A binder at this site on a cupin domain-containing protein from Pseudomonadota faced a mixed chemical problem: covering hydrophobic side chains without stranding the histidines, acids and backbone groups among them. The binding outcomes here were computed from predicted structures, and nothing was measured.

Target: MCYRDLTPNRQGGRFIASHMVIHDGGLVPDMVHFHKARFQMIYCRKGWVHLLYEDQGPQFAMKAGDCVLQPPEIRYRVLECSPGFEVIEIGCPAEHMTCIDHDMPLPNGAVNPERVFNGQRFARHQAEKADWQAGRLEGIEFRDIGIAAATEGLASVRVWRLRQGTTRIPAVKHGAEFVFYFVLEGTVTLKAEGQGAQDLSAGG

Starting 78-residue minibinder: MTDEYFEEIDDPELLEKAREFLKKNIEWFDDDSDYPIQQYRDKKNPGRAYFNVYRRYSEGGKAEYELFYYKGRFYLLF

This is the structural model for those sequences.
């Protein structure tokens, strides 16, 4: 998927990618909040965080490699995170409101995993349960995060890994209006039409 | 923080502590004088403070993030 409202004349019409490191960690007070965003996902790079989402049952741990799609305006809270917790956040629009819900307790006693929030469902992907699939290119595997299904094609997210024995990836073409790459481990050289080669390493 | 439960405040000592937390714990933090950190108090729970923290990205725009303070500690909303 691409964000169709990315126009050059709108503030907050762009995607933003953030990498956050929470050094101290610890318990988080009860602060139910939500985002007035069209799209938002988080990916745990290191450590863990405990989360609670409206209508999605009991708290759960998001561990390294896990991903969560946060549908528009879903209420949630953070309970605790590890020291050095790292999260990657992709959001659209880049400028959006974050609001506190002073009235909703969590857990809210309901379990409705198919609830639709402005065209999207909540999605949780656990890396340890992932089914790694062969990519189209030799020596490449991916795990699908479930975001395409949960957003009915608004966005798609995959985590890729390069199996030993492949040293070059042929050119690929995408129909998306926005494509984002983040190197989780190792180094990748990217070549783009009209832009020379560029090396990316873990954290970039 | 623009809803009916919040009022904008100016507490320079607490703001300085918020900046120290951000510099220590948030690698992407960029203290941008063009987009100052806005400070609010929760009218329903005056022991809670909130901060709109801005990040400038490469095309000259900004993104808004939330930091909150409760019982002597800061927390980042994401």
């Amino acid at each position: 998927m691409c964000y169709r409202d990315l126009t050059p004349n709108r503030q907050g019409g762009r995607f933003i990618a953030s990498h956050m490191v929470i050094h101290d960690g610890g318990l988080v007070p009860d602060m139910v909040h939500f985002h007035k965003a069209r799209f938002q996902m988080i990916y745990c790079r290191k450590g863990w965080v405990h989360l609670l989402y409206e209508d999605q049952g009991p708290q759960f741990a998001m561990k390294a490699g896990d991903c969560v799609l946060q549908p528009p305006e879903i209420r949630y809270r953070v309970l605790e995170c590890s020291p050095g917790f790292e999260v990657i956040e992709i959001g659209c629009p880049a400028e959006h409101m974050t609001c506190i819900d002073h009235d909703m307790p969590l857990p809210n006693g309901a379990v409705n995993p198919e609830r639709v929030f402005n065209g999207q469902r909540f999605a949780r992907h656990q890396a340890e349960k992932a089914d790694w699939q062969a990519g189209r290119l030799e020596g490449i595997e991916f795990r699908d995060i479930g975001i395409a299904a949960a957003t009915e094609g608004l966005a798609s997210v995959r985590v890729w890994r390069l199996r030993q024995g492949t040293t070059r990836i042929p050119a690929v073409k995408h129909g998306a209006e926005f494509v984002f790459y983040f190197v989780l481990e190792g180094t990748v050289t990217l070549k783009a039409e009209g832009q020379g080669a560029q090396d990316l390493s873990a954290g970039g | 923080m623009t809803d009916e439960y919040f009022e904008e405040i100016d507490d320079p000592e607490l703001l300085e502590k918020a900046r120290e937390f951000l510099k220590k714990n948030i690698e992407w933090f960029d203290d941008d004088s063009d987009y100052p950190i806005q400070q609010y108090r929760d009218k329903k729970n005056p022991g809670r403070a909130y901060f709109n923290v801005y990040r400038r990205y490469s095309e000259g725009g900004k993104a808004e993030y939330e930091l909150f303070y409760y019982k002597g500690r800061f927390y980042l909303l994401f």

Each step modified the best design so far, called the parent, and only improvements were carried forward.

## Step 1: Positions 21, 48, 49, 62

Swapping in p.Phe21Tyr + p.Arg48Leu + p.Ala49Val + p.Lys62Leu gave a stronger predicted binder and a new parent. Binder position 48 traded a hydrogen bond to target Asp30's backbone for hydrophobic packing against Ile100. Where lysine had only grazed target Glu95, Leu62 packed against it and formed a backbone hydrogen bond. Either could have helped, although the pose also shifted.

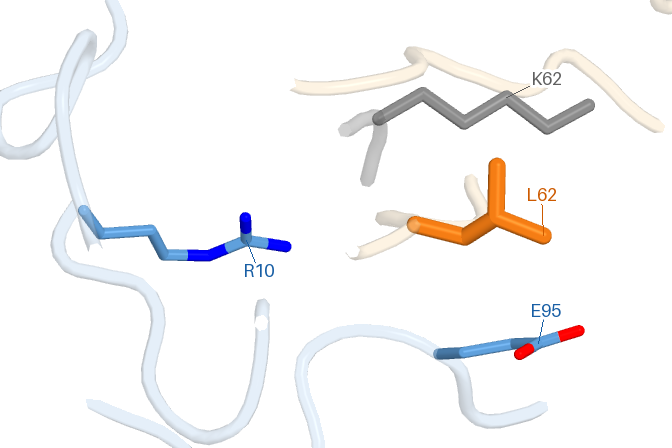
The p.Lys62Leu substitution, old side chain gray and new orange, with target Arg10 and Glu95 in blue. In every panel, a dashed line is a polar contact in that particular model; the description keeps to bonds found in a majority of the models.

## Step 2: Positions 28, 77

The variant p.Trp28Glu + p.Leu77Phe was predicted to bind far more loosely. The parent's Trp28 had rested on target Tyr3, and its Leu77 on target Met31 and His33. Lost aromatic packing or crowding might have been responsible, but no reliable pose emerged.

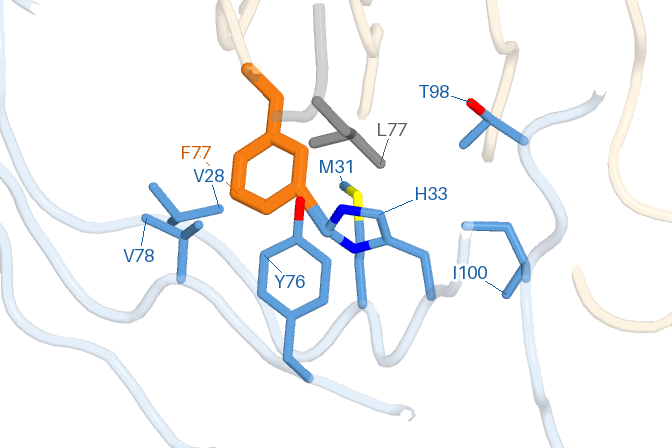
Binder p.Leu77Phe with target Met31 and His33.

## Step 3: Positions 54, 70, 78

Carrying p.Tyr54Glu + p.Tyr70Arg + p.Phe78Tyr, the design was expected to bind far less readily. Its placement was uncertain, but the parent's Phe78 had nestled among target Met20, Ile42, Val78 and Phe85, where a hydroxyl may have been unwelcome. The ring covering target Pro29, binder Tyr70, was also gone.

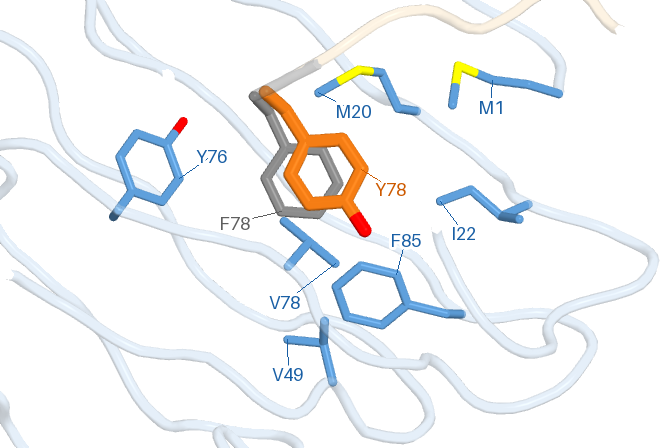
Binder p.Phe78Tyr with target Met20, Val78 and Phe85.

## Step 4: Positions 44, 65, 68

Once the binder acquired p.Lys44Glu + p.Tyr65Trp + p.Phe68Val, the modelled complex was less stable, with no dependable pose. Binder Lys44 had formed a salt bridge with target Asp103, which glutamate could repel. Shrinking binder Phe68 probably sacrificed packing against target Met31, Thr98 and Ile100.

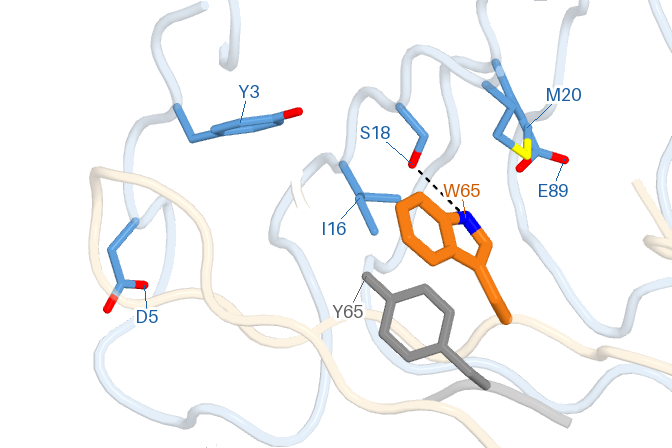
Binder p.Tyr65Trp with target Tyr3 and Ile16.

## Step 5: Positions 64, 66, 69, 77

With p.Glu64Ala + p.Glu66Ser + p.Tyr69Glu + p.Leu77Phe, the design was predicted to bind less avidly. The parent's strand residues Glu64 and Glu66 had both touched target Met97, which shorter side chains might miss. Binder Phe77 was again a suspect, though the geometry remained unresolved.

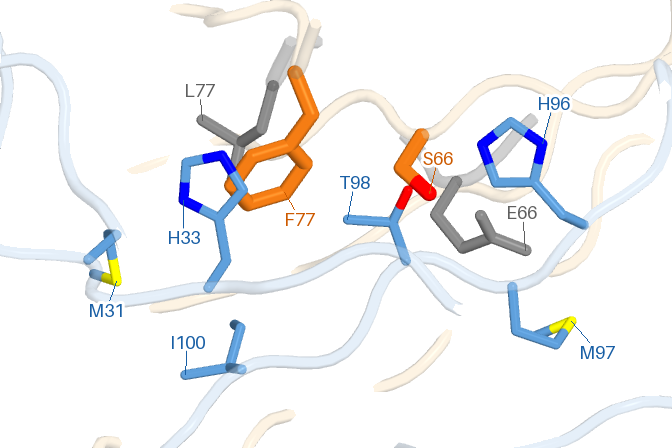
Binder p.Leu77Phe + p.Glu66Ser with target Met31, His33, Met97 and Thr98.

## Step 6: Positions 48, 62, 76

Introducing p.Leu48Ile + p.Leu62Ile + p.Leu76His left a far weaker predicted binder that could not be placed confidently. These leucines had contacted target Ile100, Glu95, and Met1 with Tyr3, respectively. Isoleucine's branching near the backbone or histidine's polarity may have spoiled the fit.

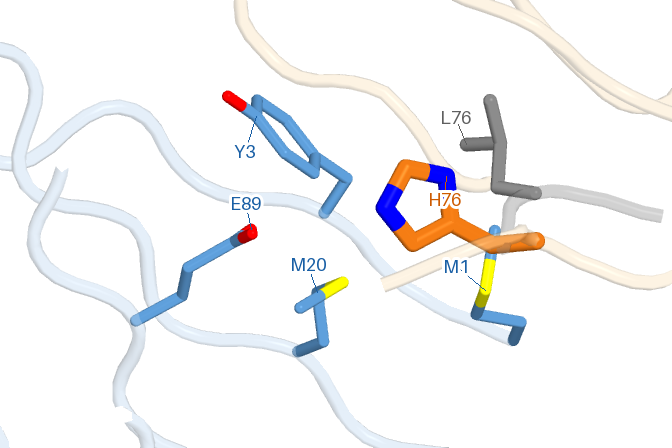
Binder p.Leu76His with target Met1 and Tyr3.

## Step 7: Positions 44, 55, 59, 78

For p.Lys44Ser + p.Arg55Asn + p.Glu59Trp + p.Phe78Asp, computed binding was far looser, without a trustworthy pose. Target Asp103 and Asp5 lost their salt-bridge partners, binder Lys44 and Arg55. Binder Asp78 also offered the hydrophobic pocket a charge instead of a ring, probably a costly exchange.

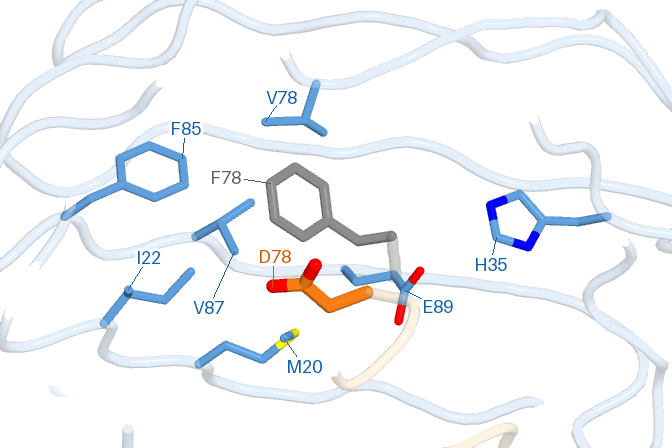
Binder p.Phe78Asp, overlaid on the parent's pose, with target Met20, Val78 and Phe85.

## Step 8: Positions 62, 65, 66

Bearing p.Leu62Lys + p.Tyr65Ile + p.Glu66His, the design was expected to bind less readily. Binder Tyr65 had touched target Tyr3 and Ile16, whereas isoleucine found no lasting partner. The pose moved, and backbone hydrogen bonds to target Ala94 and Glu95 disappeared. Binder His66 bonded to target Thr98, apparently without making up the loss.

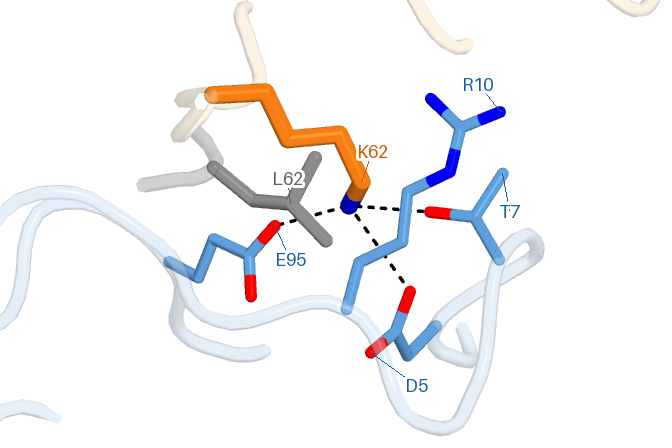
Binder p.Leu62Lys with target Arg10 and Glu95.

## Step 9: Positions 5, 27, 66

After the binder took on p.Tyr5Val + p.Glu27Trp + p.Glu66Met, the predicted complex was less stable. The parent's loop residue Glu27 had lain against target Arg4, and its Glu66 had hydrogen-bonded to target Thr98's backbone. Losing these polar partners may have mattered, but the new arrangement was uncertain.

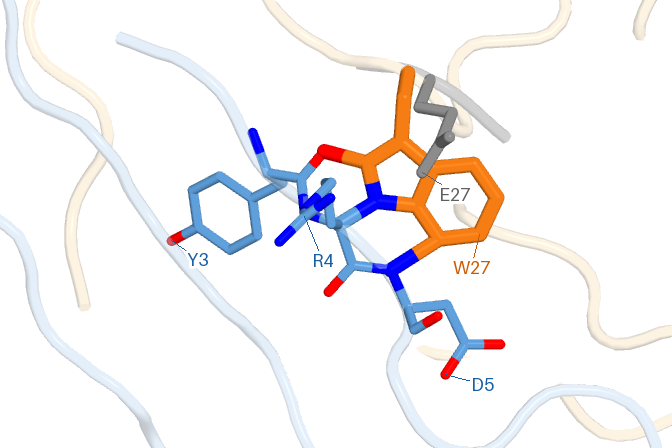
Binder p.Glu27Trp with target Tyr3, Arg4 and Asp5.

## Step 10: Positions 28, 63, 66

With p.Trp28Glu + p.Ala63Pro + p.Glu66Thr, the design was predicted to bind far more avidly and became the parent. In a shifted pose, binder position 28 left target Tyr3 for Ser18 and His19, hydrogen-bonding to the latter's backbone. Binder Asn25 likewise switched its backbone pairing from target Tyr3 to Val21.

Binder Pro63, which may have stiffened its loop, made a backbone hydrogen bond with target His96, while binder Thr66 rested against target Thr98. Glu28 had also appeared in the unsuccessful binder of step 2, so any benefit from it seemed to depend on the accompanying substitutions.

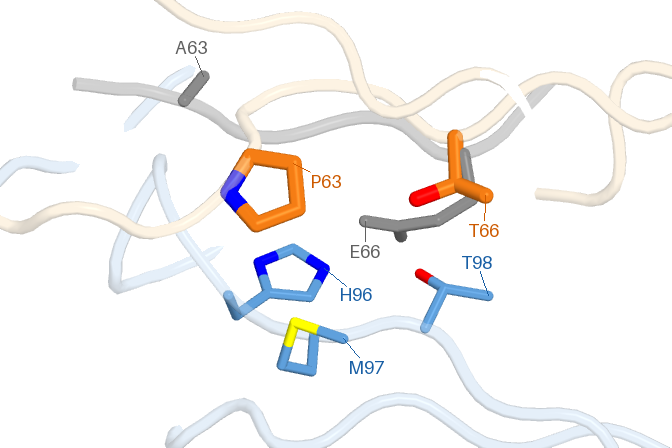
Binder p.Ala63Pro + p.Glu66Thr with target His96, Met97 and Thr98, the old binder overlaid on the new pose.

## Step 11: Positions 26, 64, 77

Swapping in p.Ile26Val + p.Glu64Ser + p.Leu77Ile produced a far weaker predicted binder. Binder position 64 lost its salt bridge to target Arg14 and its packing against Ile16. Binder Ile77 kept target His33 and reached Thr98, but lost Met31 and Val78. Backbone pairing with target His19 also vanished, suggesting a wider disturbance.

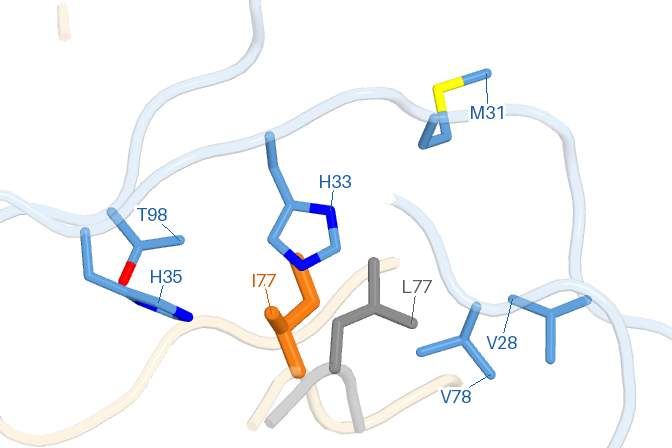
Binder p.Leu77Ile with target Met31, His33, Val78 and Thr98.

## Step 12: Positions 25, 44, 52, 73

The variant p.Asn25Phe + p.Lys44Asn + p.Asn52Tyr + p.Arg73Ala was modelled as binding far more loosely. In the binder's helix, Asn25 had hydrogen-bonded to the target backbone at Val21 and His23; phenylalanine instead met target Met1 and Tyr3 as the pose shifted. Trimming binder Arg73 removed another likely anchor, its bond to target Gly25's backbone.

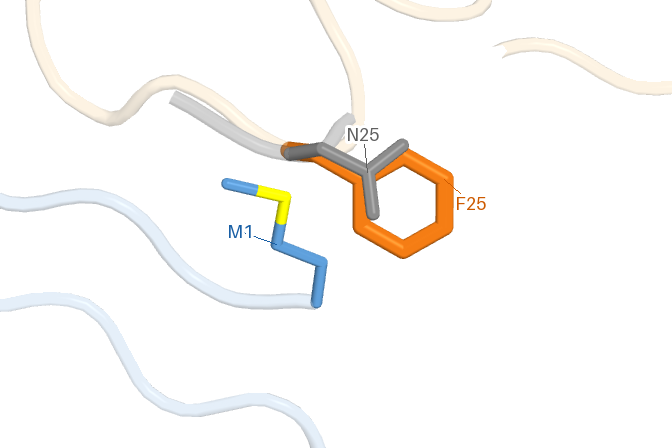
Binder p.Asn25Phe with target Met1, the old binder overlaid on the new pose.

## Step 13: Positions 1, 63, 65

Given p.Met1Thr + p.Pro63Ser + p.Tyr65Asn, the design was expected to bind far less readily, and no convincing pose emerged. Serine may have loosened the binder loop beside target His96. Asparagine was probably too short to replace binder Tyr65, which had hydrogen-bonded to target Ser18 while covering Met20.

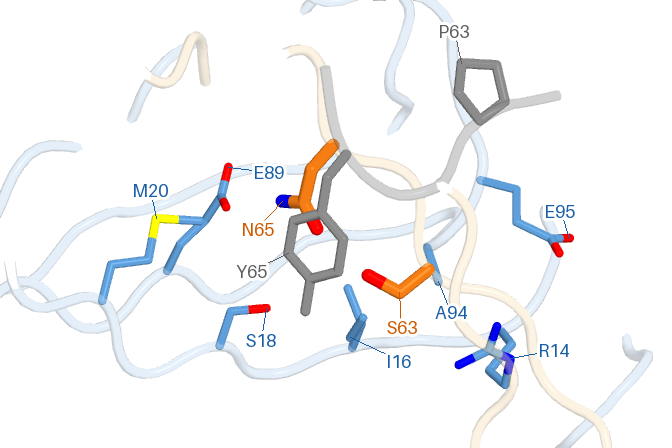
Binder p.Pro63Ser + p.Tyr65Asn, overlaid on the parent's pose, with target Ser18, Met20 and Glu95.

## Step 14: Positions 5, 26, 76

When the binder acquired p.Tyr5Phe + p.Ile26Thr + p.Leu76Tyr, the computed complex was far less stable. Binder Leu76 had fitted against target Met20 and Ile22; the larger tyrosine kept Met20 but otherwise met target Met1 and Tyr3. Binder Thr26 also settled on target Tyr3. The shifted pose lost hydrogen bonds to target Val21 and His23, plausibly explaining the decline.

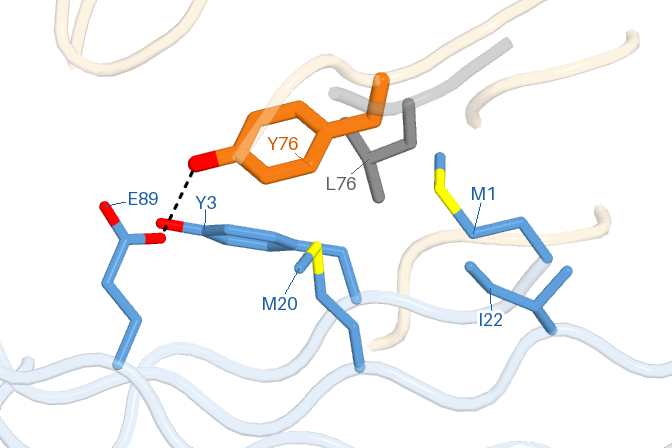
Binder p.Leu76Tyr with target Met1, Tyr3, Met20 and Ile22.

## Step 15: Positions 60, 64

With p.Gly60Ser + p.Glu64Leu, the design was predicted to bind more avidly, and both substitutions were kept. Binder Ser60 hydrogen-bonded to target Glu95 from a loop position that had lacked a steady partner. Binder Leu64 gave up the salt bridge to target Arg14 but covered Ile16 and Ala94. Serine there had lost Ile16 in step 11, suggesting that nonpolar packing made the charge dispensable.

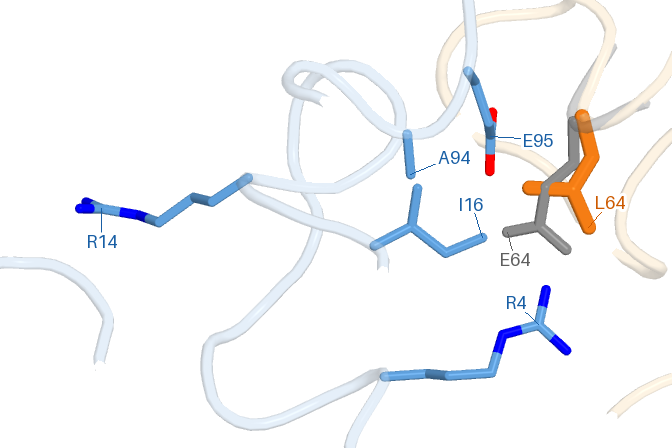
Binder p.Glu64Leu with target Arg14, Ile16 and Ala94.

## What the target wanted

Step 15 gave the best design overall, predicted to bind far better than the start: MTDEYFEEIDDPELLEKAREYLKKNIEEFDDDSDYPIQQYRDKKNPGLVYFNVYRRYSESGLPLYTLFYYKGRFYLLF

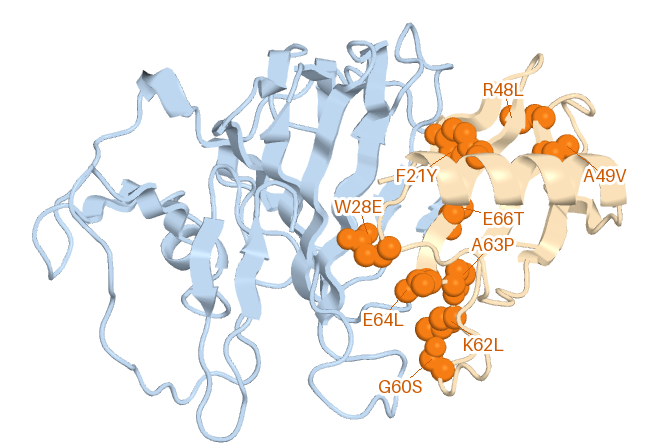
The final complex, target pale blue and binder pale orange, with side chains that differ from the start as orange spheres.

The predictions favored a hydrophobic center, with binder Phe78 among target Met20, Ile42, Val78 and Phe85, supported by leucines at binder positions 48, 64, 76 and 77. Aromatic rings at binder positions 50, 68, 70 and 75 covered the target surface around Pro29 and Met31.

Around that center, they favored hydrogen bonds to the target's backbone: binder Asn25, Glu27 and Glu28 along target His19 to His23, binder Arg73 at target Gly25, and binder Pro63 at target His96. The binder's hydroxyl-bearing Ser60, Tyr65 and Thr66 suited target Glu95, Ser18 and Thr98, respectively.

They disfavored designs with added polarity at binder position 78, replacements for its Tyr65, Leu76 or Leu77, or a drift back toward target Tyr3. Because substitutions always came in groups, each of these preferences remained an inference.